# Fitting a nanobody to the surface of NuoE

The target is NuoE, a subunit of bacterial NADH-quinone oxidoreductase. Its site poses a problem of mixed chemistry: acidic, basic and hydrophobic side chains lie close together across helices, strands and loops. A binder that covers the hydrophobic groups also displaces water from nearby charges, and must somehow repay that cost.

Target sequence: MLPEQIRAELEIRIAEADHPQELAVDVMLAFQEAAGYLSERALETAAAMLKMHSLEIEEIATFYTFIYREPVGRNVIHVCDSVICWLDGSESLMDYICRKLGIAPGQTTADGKFTLLPACCLGYCDRSPAMMINRKVYGHLSRDRIDDILARFEREEPA

Starting nanobody: QVQLVESGGGLVQAGGSLRLSCAASGLIISLLYLGWFRQAPGKEREFVAAIFISGSTYYADSVKGRFTISRDNSKNTQYLQMNSLKPEDTAVYYCAAGESPFSRRRESYDYWGQGTQVTVSS

Folding the sequences together gives this model.
């Protein structure tokens, strides 16, 4: 559920917009920030606010990388799973991180600190091997750099 | 590793114009909500303008019609065009970036520049 002030602000922005459906991602991300993920009920509410057909908004939600349709951990890691994002000839970046965290792609660590998601190229392939944690880009990765980066997030306390 | 660097501030006469730039590194600004805030001496940091991931723009009432926020994703840079400047616009201006669509709240922004001074003389 959105806080009432935020819902009212979004409704005003929708009413003022020439093309309110262009705000679909922004409205869905507002619901996601409030609840941690975009539930079916929240998506239907967003569709109603935007006067969009359910299929239209569902397609956007499914396609957009940063909309999570299931609960996620405190830190979301997006890993490029293309063939050019390899640490060496025998191990992909995804495979290393899966081993390091003890999870498969799409899963959350038992302590809830990390969720690991595959991603399409989001404009950071020139820094490969690269990953995002909470939309912050970490490029030119090696096993040592990955270990250091993950250790920093592991030391941070959950809320 | 993440840096937001403002430039373009300075001294200008009332009625004049300035264009602020904010170059980002370590972030991809097309994936983020972008904003400008300002802080005058003795006052709290206040919202000036934001641009959503969708490209929709929002402004504080005090600057609406005079200021324009924009971005150039190919240069990973956002801008604030400030026209018809008034002495009350004098402040340190900060660019910001974040993941939250609640663009008016400073708590919604995770990354901040160090600020650039804008001084408007009468």
């Amino acid at each position: 559920m959105l806080p009432e002030q935020i819902r009212a602000e979004l409704e005003i922005r929708i009413a003022e917009a020439d093309h309110p459906q262009e705000l679909a991602v922004d409205v869905m991300l507002a619901f996601q920030e409030a609840a941690g993920y975009l539930s079916e009920r929240a998506l239907e509410t967003a569709a109603a606010m935007l006067k969009m057909h359910s299929l239209e908004i569902e397609e956007i939600a499914t396609f957009y990388t940063f909309i999570y349709r299931e609960p996620v951990g405190r830190n979301v890691i997006h890993v490029c799973d293309s063939v050019i994002c390899w640490l060496d000839g025998s191990e992909s970046l995804m495979d290393y991180i899966c081993r390091k965290l003890g999870i498969a792609p799409g899963q959350t660590t038992a302590d809830g600190k990390f969720t690991l998601l595959p991603a399409c190229c989001l404009g950071y392939c020139d820094r490969s091997p690269a990953m995002m944690i909470n939309r912050k880009v970490y490029g030119h990765l090696s096993r040592d750099r990955i270990d250091d980066i993950l250790a920093r997030f592991e030391r941070e306390e959950p809320a | 590793q993440v840096q937001l660097v403002e430039s373009g501030g300075g001294l200008v006469q009332a009625g004049g114009s300035l264009r602020l730039s904010c170059a980002a590194s370590g972030l991809i600004i097309s994936l983020l909500y972008l904003g400008w805030f300002r802080q005058a001496p003795g006052k709290e940091r206040e919202f000036v303008a934001a641009i959503f991931i969708s490209g929709s723009t929002y402004y504080a009432d005090s600057v609406k019609g005079r200021f324009t926020i924009s971005r150039d994703n190919s240069k990973n840079t956002q801008y604030l065009q400030m026209n018809s400047l008034k002495p009350e616009d004098t402040a340190v201006y900060y660019c910001a970036a974040g993941e939250s669509p609640f663009s008016r709240r400073r708590e919604s922004y995770d990354y901040w520049g160090q600020g650039t001074q804008v001084t408007v003389s009468s």

Numbering runs sequentially along each chain and follows no antibody scheme. The structures here are computed, so every effect on binding is a prediction rather than a measurement.

At the start, all three of the nanobody's complementarity-determining regions (CDRs) meet the target. CDR1 lies against strands and loops around target Arg135 and Val137, while CDR2 and much of CDR3 face helices bearing target Arg13, Asp26 and Glu33. Each round changes the working design, meaning the best binder so far.

## Round 1: Leu27Asp/Leu31Arg

For binding to the target, Leu27Asp/Leu31Arg is predicted to be strongly detrimental. In CDR1, Leu27 only grazes target Arg135 and Lys136, whereas Leu31 rests against target Phe66 and Met132 and makes a backbone hydrogen bond to Arg135.

The variant cannot be placed reliably, so its contacts are unknown. A charged arginine plausibly suits the hydrophobic patch poorly, but either change could be responsible. Neither is kept.

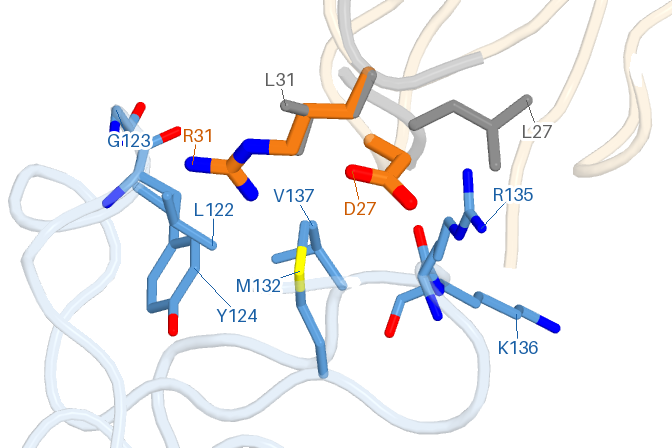
Leu27Asp/Leu31Arg laid onto the earlier pose, with old side chains in gray, new ones in orange, and target Leu122, Tyr124, Met132, Arg135, Lys136 and Val137 in blue. Only one of the repeated predictions is pictured each time, with dashes for its possible hydrogen bonds; a bond that most other predictions lack is treated as absent in the text.

## Round 2: Tyr58Glu

Following Tyr58Glu, the complex with the target is predicted to be more stable. The CDR2 tyrosine lies against target Arg13, and the glutamate that replaces it forms a salt bridge with that residue. A close approach between binder Arg104 and target Arg13, both positive, also disappears.

Better charge pairing around this arginine probably explains the gain. Glu58 enters the working design.

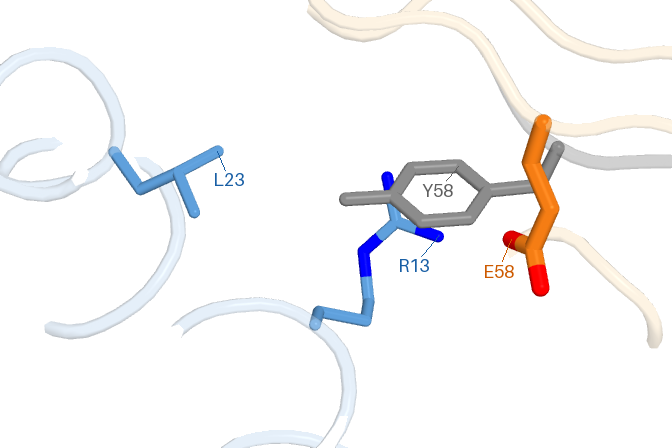
Tyr58Glu beside target Arg13 and Leu23.

## Round 3: Ser100Leu/Arg105Glu

Swap in Ser100Leu/Arg105Glu and the nanobody ends up a far weaker binder in the prediction. In CDR3, Ser100 hydrogen-bonds to target Glu33, and Arg105 skims target Ile6 and Glu9.

No dependable arrangement emerges for the variant. Leucine cannot supply the serine's hydrogen bond, and the new glutamate may repel target Glu9, so both changes are suspects. The working design stands.

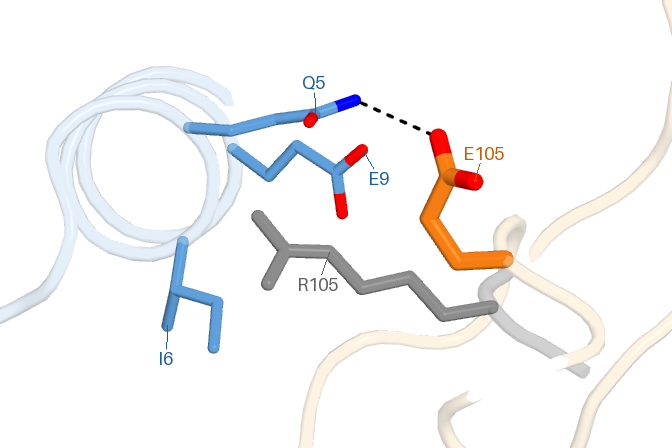
Arg105Glu with target Gln5, Ile6 and Glu9.

## Round 4: Ile28Lys

Ile28Lys in the binder is expected to lower affinity for the target sharply. This CDR1 isoleucine nestles against target Tyr124 and Val137, and with lysine the modelled binding mode becomes uncertain.

The likely reason is that an aromatic ring and a valine favor a branched hydrocarbon partner and offer little compensation for stripping water from a charge. Ile28 stays.

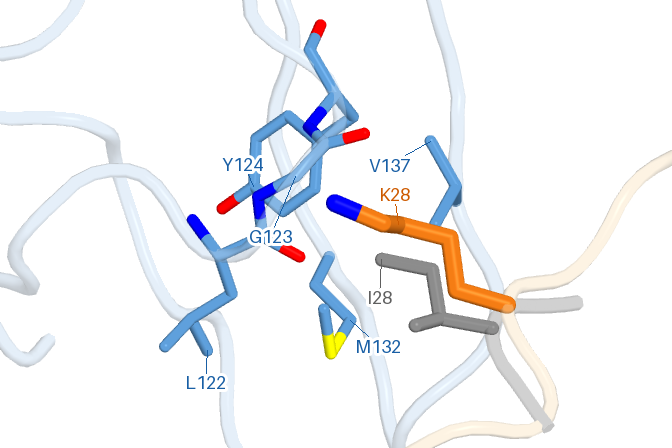
Ile28Lys laid onto the earlier pose, among target Leu122, Gly123, Tyr124, Met132 and Val137.

## Round 5: Leu32Ile/Ile53Glu

Leu32Ile/Ile53Glu is a probable impairment to binding, and a large one. Leu32 in CDR1 leans on target Arg135, while Ile53 in CDR2 lightly touches target Val25, Asp26, Leu29, Tyr64 and Arg135.

The variant gives no trustworthy contacts. Glutamate would bring negative charge near target Asp26 and its hydrophobic neighbors, and isoleucine branches closer to the backbone than leucine does. Either could disturb the fit, and both are dropped.

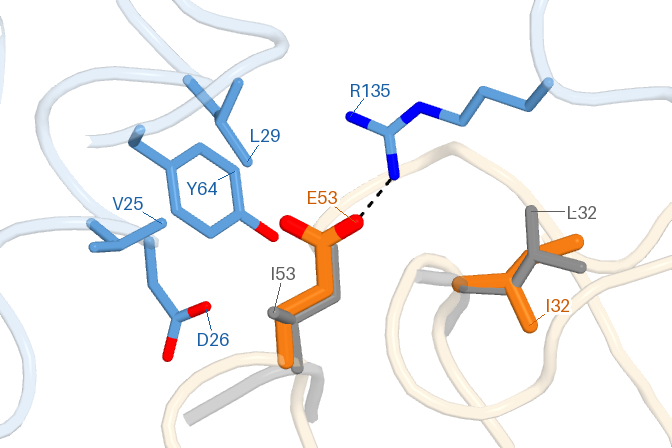
Leu32Ile/Ile53Glu with target Val25, Asp26, Leu29, Tyr64 and Arg135.

## Round 6: Gly26Gln/Arg105Tyr

For binding to the target, Gly26Gln/Arg105Tyr is predicted to be about neutral. Position 26 in CDR1 keeps its backbone pairing with target Val137, and the glutamine adds a hydrogen bond to that residue's backbone. In CDR3, Tyr105 remains peripheral, near target Gln5, Ile6 and Glu9, while binder Tyr111 settles against target Lys136.

An added hydrogen bond may earn little when it merely replaces one to water. The pair is not carried forward.

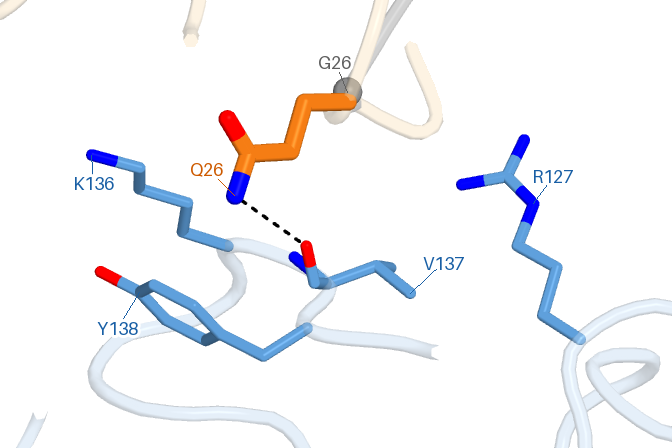
Gly26Gln near target Arg127, Lys136, Val137 and Tyr138.

## Round 7: Ile28Thr/Ile53Trp

Following Ile28Thr/Ile53Trp, the modelled complex is much less stable, and its geometry is unresolved. Threonine keeps the branching of CDR1's Ile28 but offers less hydrocarbon to target Tyr124 and Val137. In CDR2, tryptophan may be too bulky for the space beside target Val25, Asp26 and Leu29.

These possibilities cannot be separated here. Both isoleucines remain.

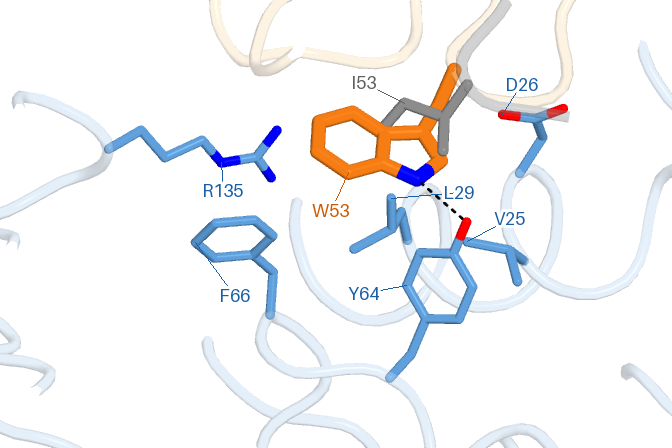
Ile53Trp with target Val25, Asp26, Leu29, Tyr64, Phe66 and Arg135.

## Round 8: Thr57Gln

Swap in Thr57Gln and the nanobody is predicted to bind much like the working design. The CDR2 threonine only brushes target Arg13, and glutamine finds no lasting partner. There appears to be little to lose or gain, and Thr57 is retained.

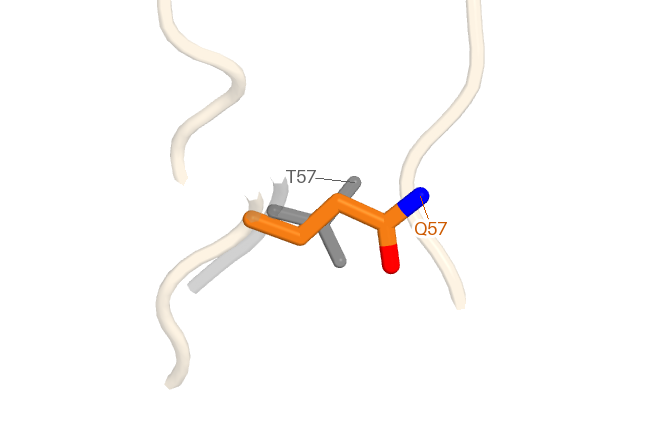
Thr57Gln, with no target residue close enough to be drawn.

## Round 9: Ser54Asn

Ser54Asn in the binder is expected to lower affinity greatly. Ser54 in CDR2 hydrogen-bonds to target Asp26, and the asparagine variant has no well-defined position on the target.

Asparagine can also donate a hydrogen bond, but its donor sits farther out on a larger group. This suggests that reach and size matter here as well as polarity. The serine is kept.

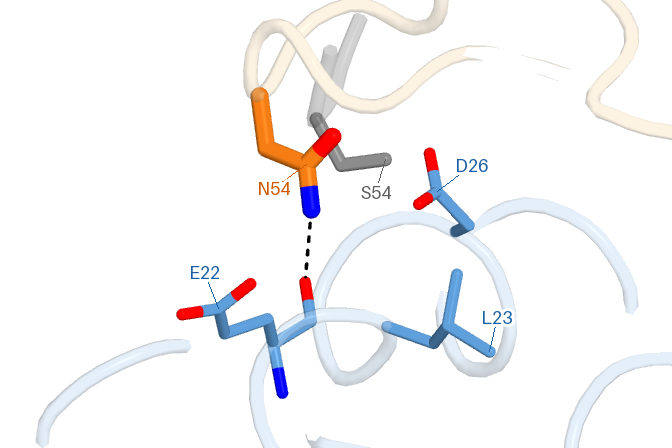
Ser54Asn beside target Glu22, Leu23 and Asp26.

## Round 10: Ser54Thr/Tyr111Lys

The prediction for Ser54Thr/Tyr111Lys is a severe impairment, with no reliable model of the complex. Threonine preserves the hydroxyl that CDR2 offers target Asp26, but its extra methyl may crowd the contact. In CDR3, lysine replaces a tyrosine at the fringe of target Lys136, potentially bringing like charges together.

Threonine therefore cannot be judged on its own. Neither change is adopted.

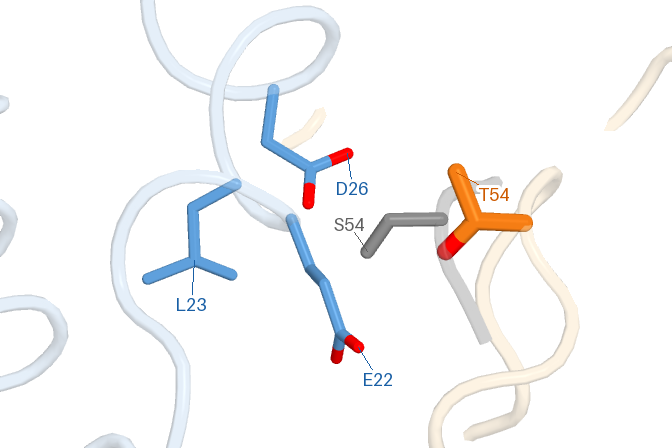
Ser54Thr beside target Glu22, Leu23 and Asp26.

## Round 11: Ser100Tyr

For binding to the target, Ser100Tyr is computed to be highly detrimental. The CDR3 serine hydrogen-bonds to target Glu33, whereas the variant cannot be positioned with confidence.

Tyrosine also has a hydroxyl, but carries it at the far end of a rigid ring. A need for a small polar residue would explain this result and fit the leucine variant of round 3. Ser100 stays.

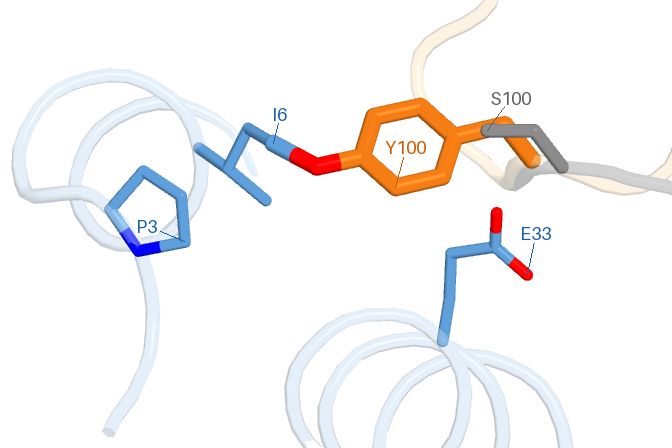
Ser100Tyr with target Pro3, Ile6 and Glu33.

## Round 12: Phe102Leu/Tyr111Asp

Following Phe102Leu/Tyr111Asp, the complex is predicted to be more stable. Both positions belong to CDR3. Phe102 covers target Ile6, Ala30 and Glu33, and the smaller leucine keeps only the Ile6 contact. Asp111 turns a marginal contact with target Lys136 into a salt bridge.

The new charge pair is an attractive explanation, consistent with the opposite outcome when lysine is present in round 10, though neither round isolates position 111. Both changes join the working design.

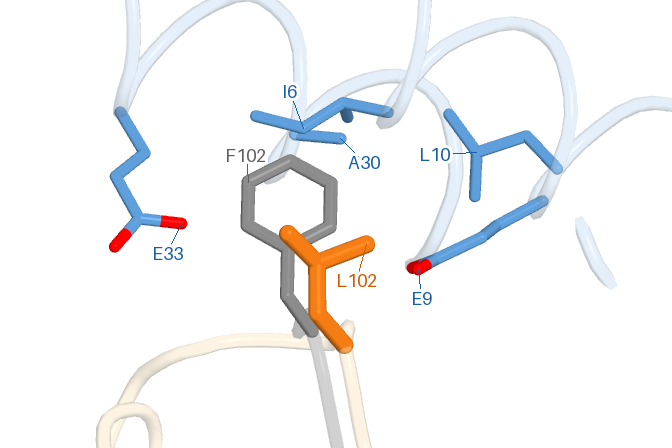
Phe102Leu among target Ile6, Glu9, Leu10, Ala30 and Glu33.

## Round 13: Leu31Tyr

Swap in Leu31Tyr and predicted binding ends up about where it was. Like leucine, the CDR1 tyrosine lies against target Phe66 and Met132 and keeps the backbone hydrogen bond to Arg135.

The patch seems to accept aliphatic and aromatic surfaces about equally. The working design keeps Leu31.

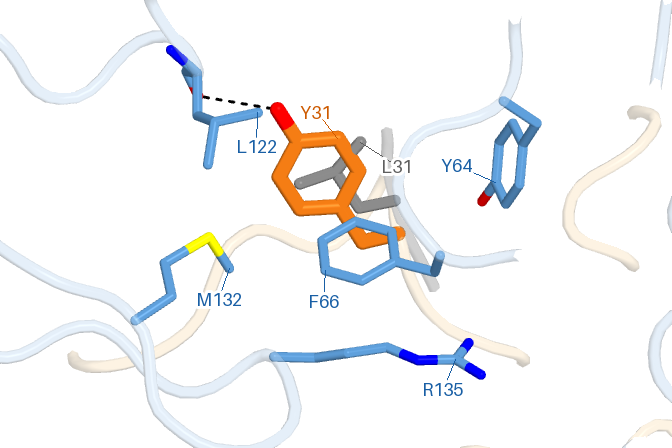
Leu31Tyr with target Tyr64, Phe66, Leu122, Met132 and Arg135.

## Round 14: Tyr33Phe

Tyr33Phe in the binder is expected to lower affinity substantially. The CDR1 ring still sits against target Asp26 and Leu29, but removing its hydroxyl removes the hydrogen bond to Asp26.

With packing preserved, that bond is the likely cause: covering a carboxylate without offering it a donor is costly. Tyr33 is retained.

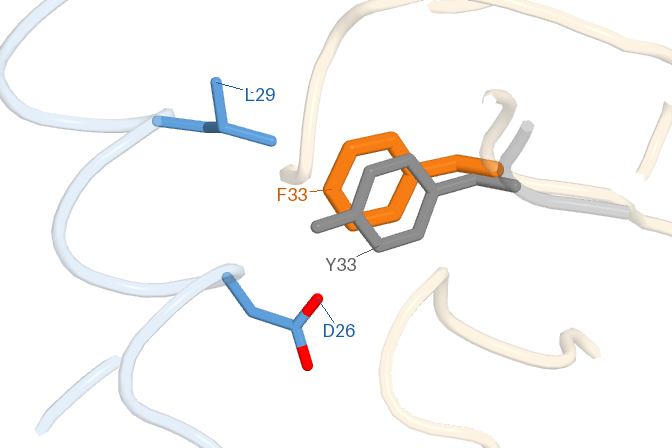
Tyr33Phe beside target Asp26 and Leu29.

## Round 15: Ser56Thr/Thr57Val

Ser56Thr/Thr57Val is a probable wash for predicted binding. In CDR2, position 56 trades a hydrogen bond to target Arg13 for packing against target Leu23, and Val57 makes no persistent contact.

Elsewhere, binder Ile53 meets target Phe66 and binder Glu99 gains a backbone hydrogen bond to target Arg135, while framework Val2 leaves target Lys136. The gains and losses may simply cancel. The working design is unchanged.

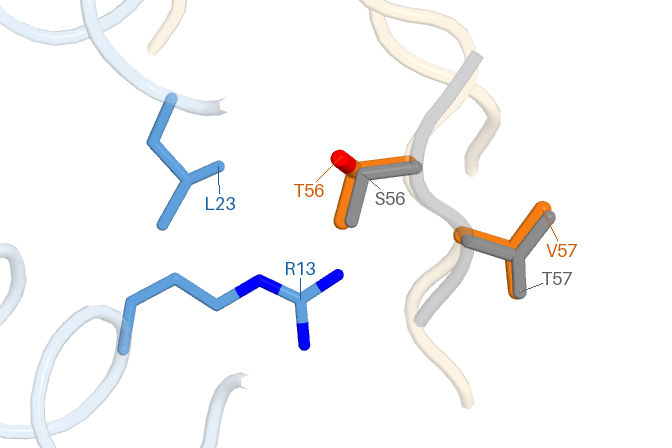
Ser56Thr/Thr57Val near target Arg13 and Leu23.

## Round 16: Leu27Asp/Phe52Tyr

For binding to the target, Leu27Asp/Phe52Tyr is predicted to be very detrimental. In the working design, Leu27 of CDR1 now rests on target Lys136, and Phe52 of CDR2 lies against target Arg13 and Asp26.

An aspartate near lysine and a hydroxyl near charged groups both look reasonable, and the variant yields no credible structure to explain the loss. Leu27Asp also features in round 1, but is never tested alone. Both changes are discarded.

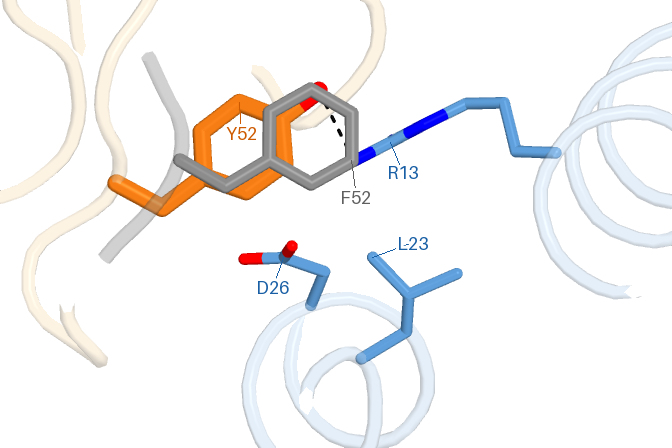
Phe52Tyr with target Arg13, Leu23 and Asp26.

## Round 17: Pro101Ser/Leu102Arg

Following Pro101Ser/Leu102Arg, the computed complex is more stable. In CDR3, proline's packing against target Asp26 and Ala30 gives way to hydrogen bonding from serine's backbone and side chain to target Glu33. Unlike proline, serine has a backbone NH to donate. Binder Arg102 maintains the contact with target Ile6, presumably through its hydrocarbon stem.

Binder Ile53 gains contact with target Leu29, and binder Asp110 forms a salt bridge with target Lys136. Meanwhile, binder Val2 and Leu31 lose their packing against target Lys136 and Met132 respectively, and binder Tyr33 loses its hydrogen bond to target Asp26. That loss is surprising after round 14, and the new polar contacts may compensate for it. Both changes are kept, and neither can take sole credit.

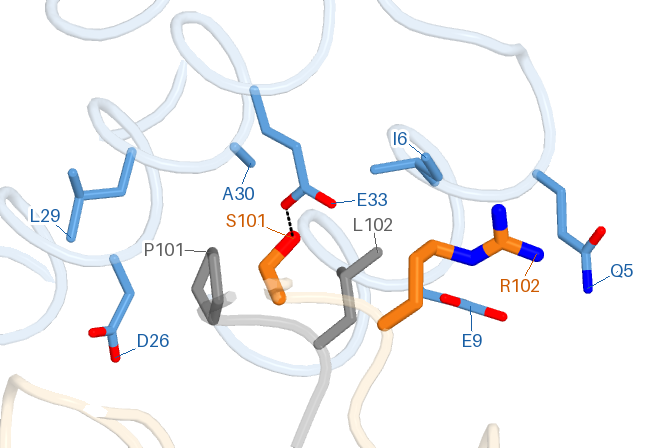
Pro101Ser/Leu102Arg with target Ile6, Glu9, Asp26, Leu29, Ala30 and Glu33.

## The final design

The working design after round 17 is the best overall and is predicted to bind far better than the start. It carries Tyr58Glu/Pro101Ser/Phe102Arg/Tyr111Asp.

Final sequence: QVQLVESGGGLVQAGGSLRLSCAASGLIISLLYLGWFRQAPGKEREFVAAIFISGSTEYADSVKGRFTISRDNSKNTQYLQMNSLKPEDTAVYYCAAGESSRSRRRESYDDWGQGTQVTVSS

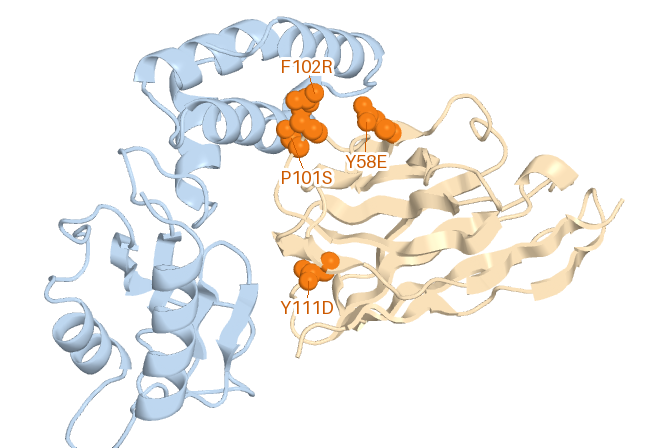
The whole final complex, with the target in pale blue, the binder in pale orange and the side chains that differ from the start as orange spheres.

## What this target wants from a binder

The predictions favor small hydrogen-bond donors at the target's helical acids: binder Ser54 for target Asp26, and binder Ser100 and Ser101 for target Glu33. They also prefer tyrosine to phenylalanine at binder position 33, although its hydrogen bond is absent from the final model.

Opposite the target's basic residues, the favored designs place acids at particular positions. Binder Asp110 and Asp111 pair with target Lys136. Binder Glu58 pairs with target Arg13 when introduced, though in the final model it is binder Phe52 and Ser56 that clearly engage that arginine.

Hydrophobic contacts complete the interface: binder Ile28 against target Tyr124 and Val137, leucine or tyrosine at binder position 31 against target Phe66, binder Leu32 along target Arg135, and binder Ile53 against target Val25 and Leu29. Binder position 102 reaches target Ile6 with quite different side chains, and position 57 appears tolerant.

The predictions argue most directly against lysine at binder position 28, larger side chains at 54 and 100, and removing the hydroxyl at 33. Paired changes suggest, less securely, avoiding charge at 27, 31 and 53, extra bulk at 52 and 53, and a positive residue at 111.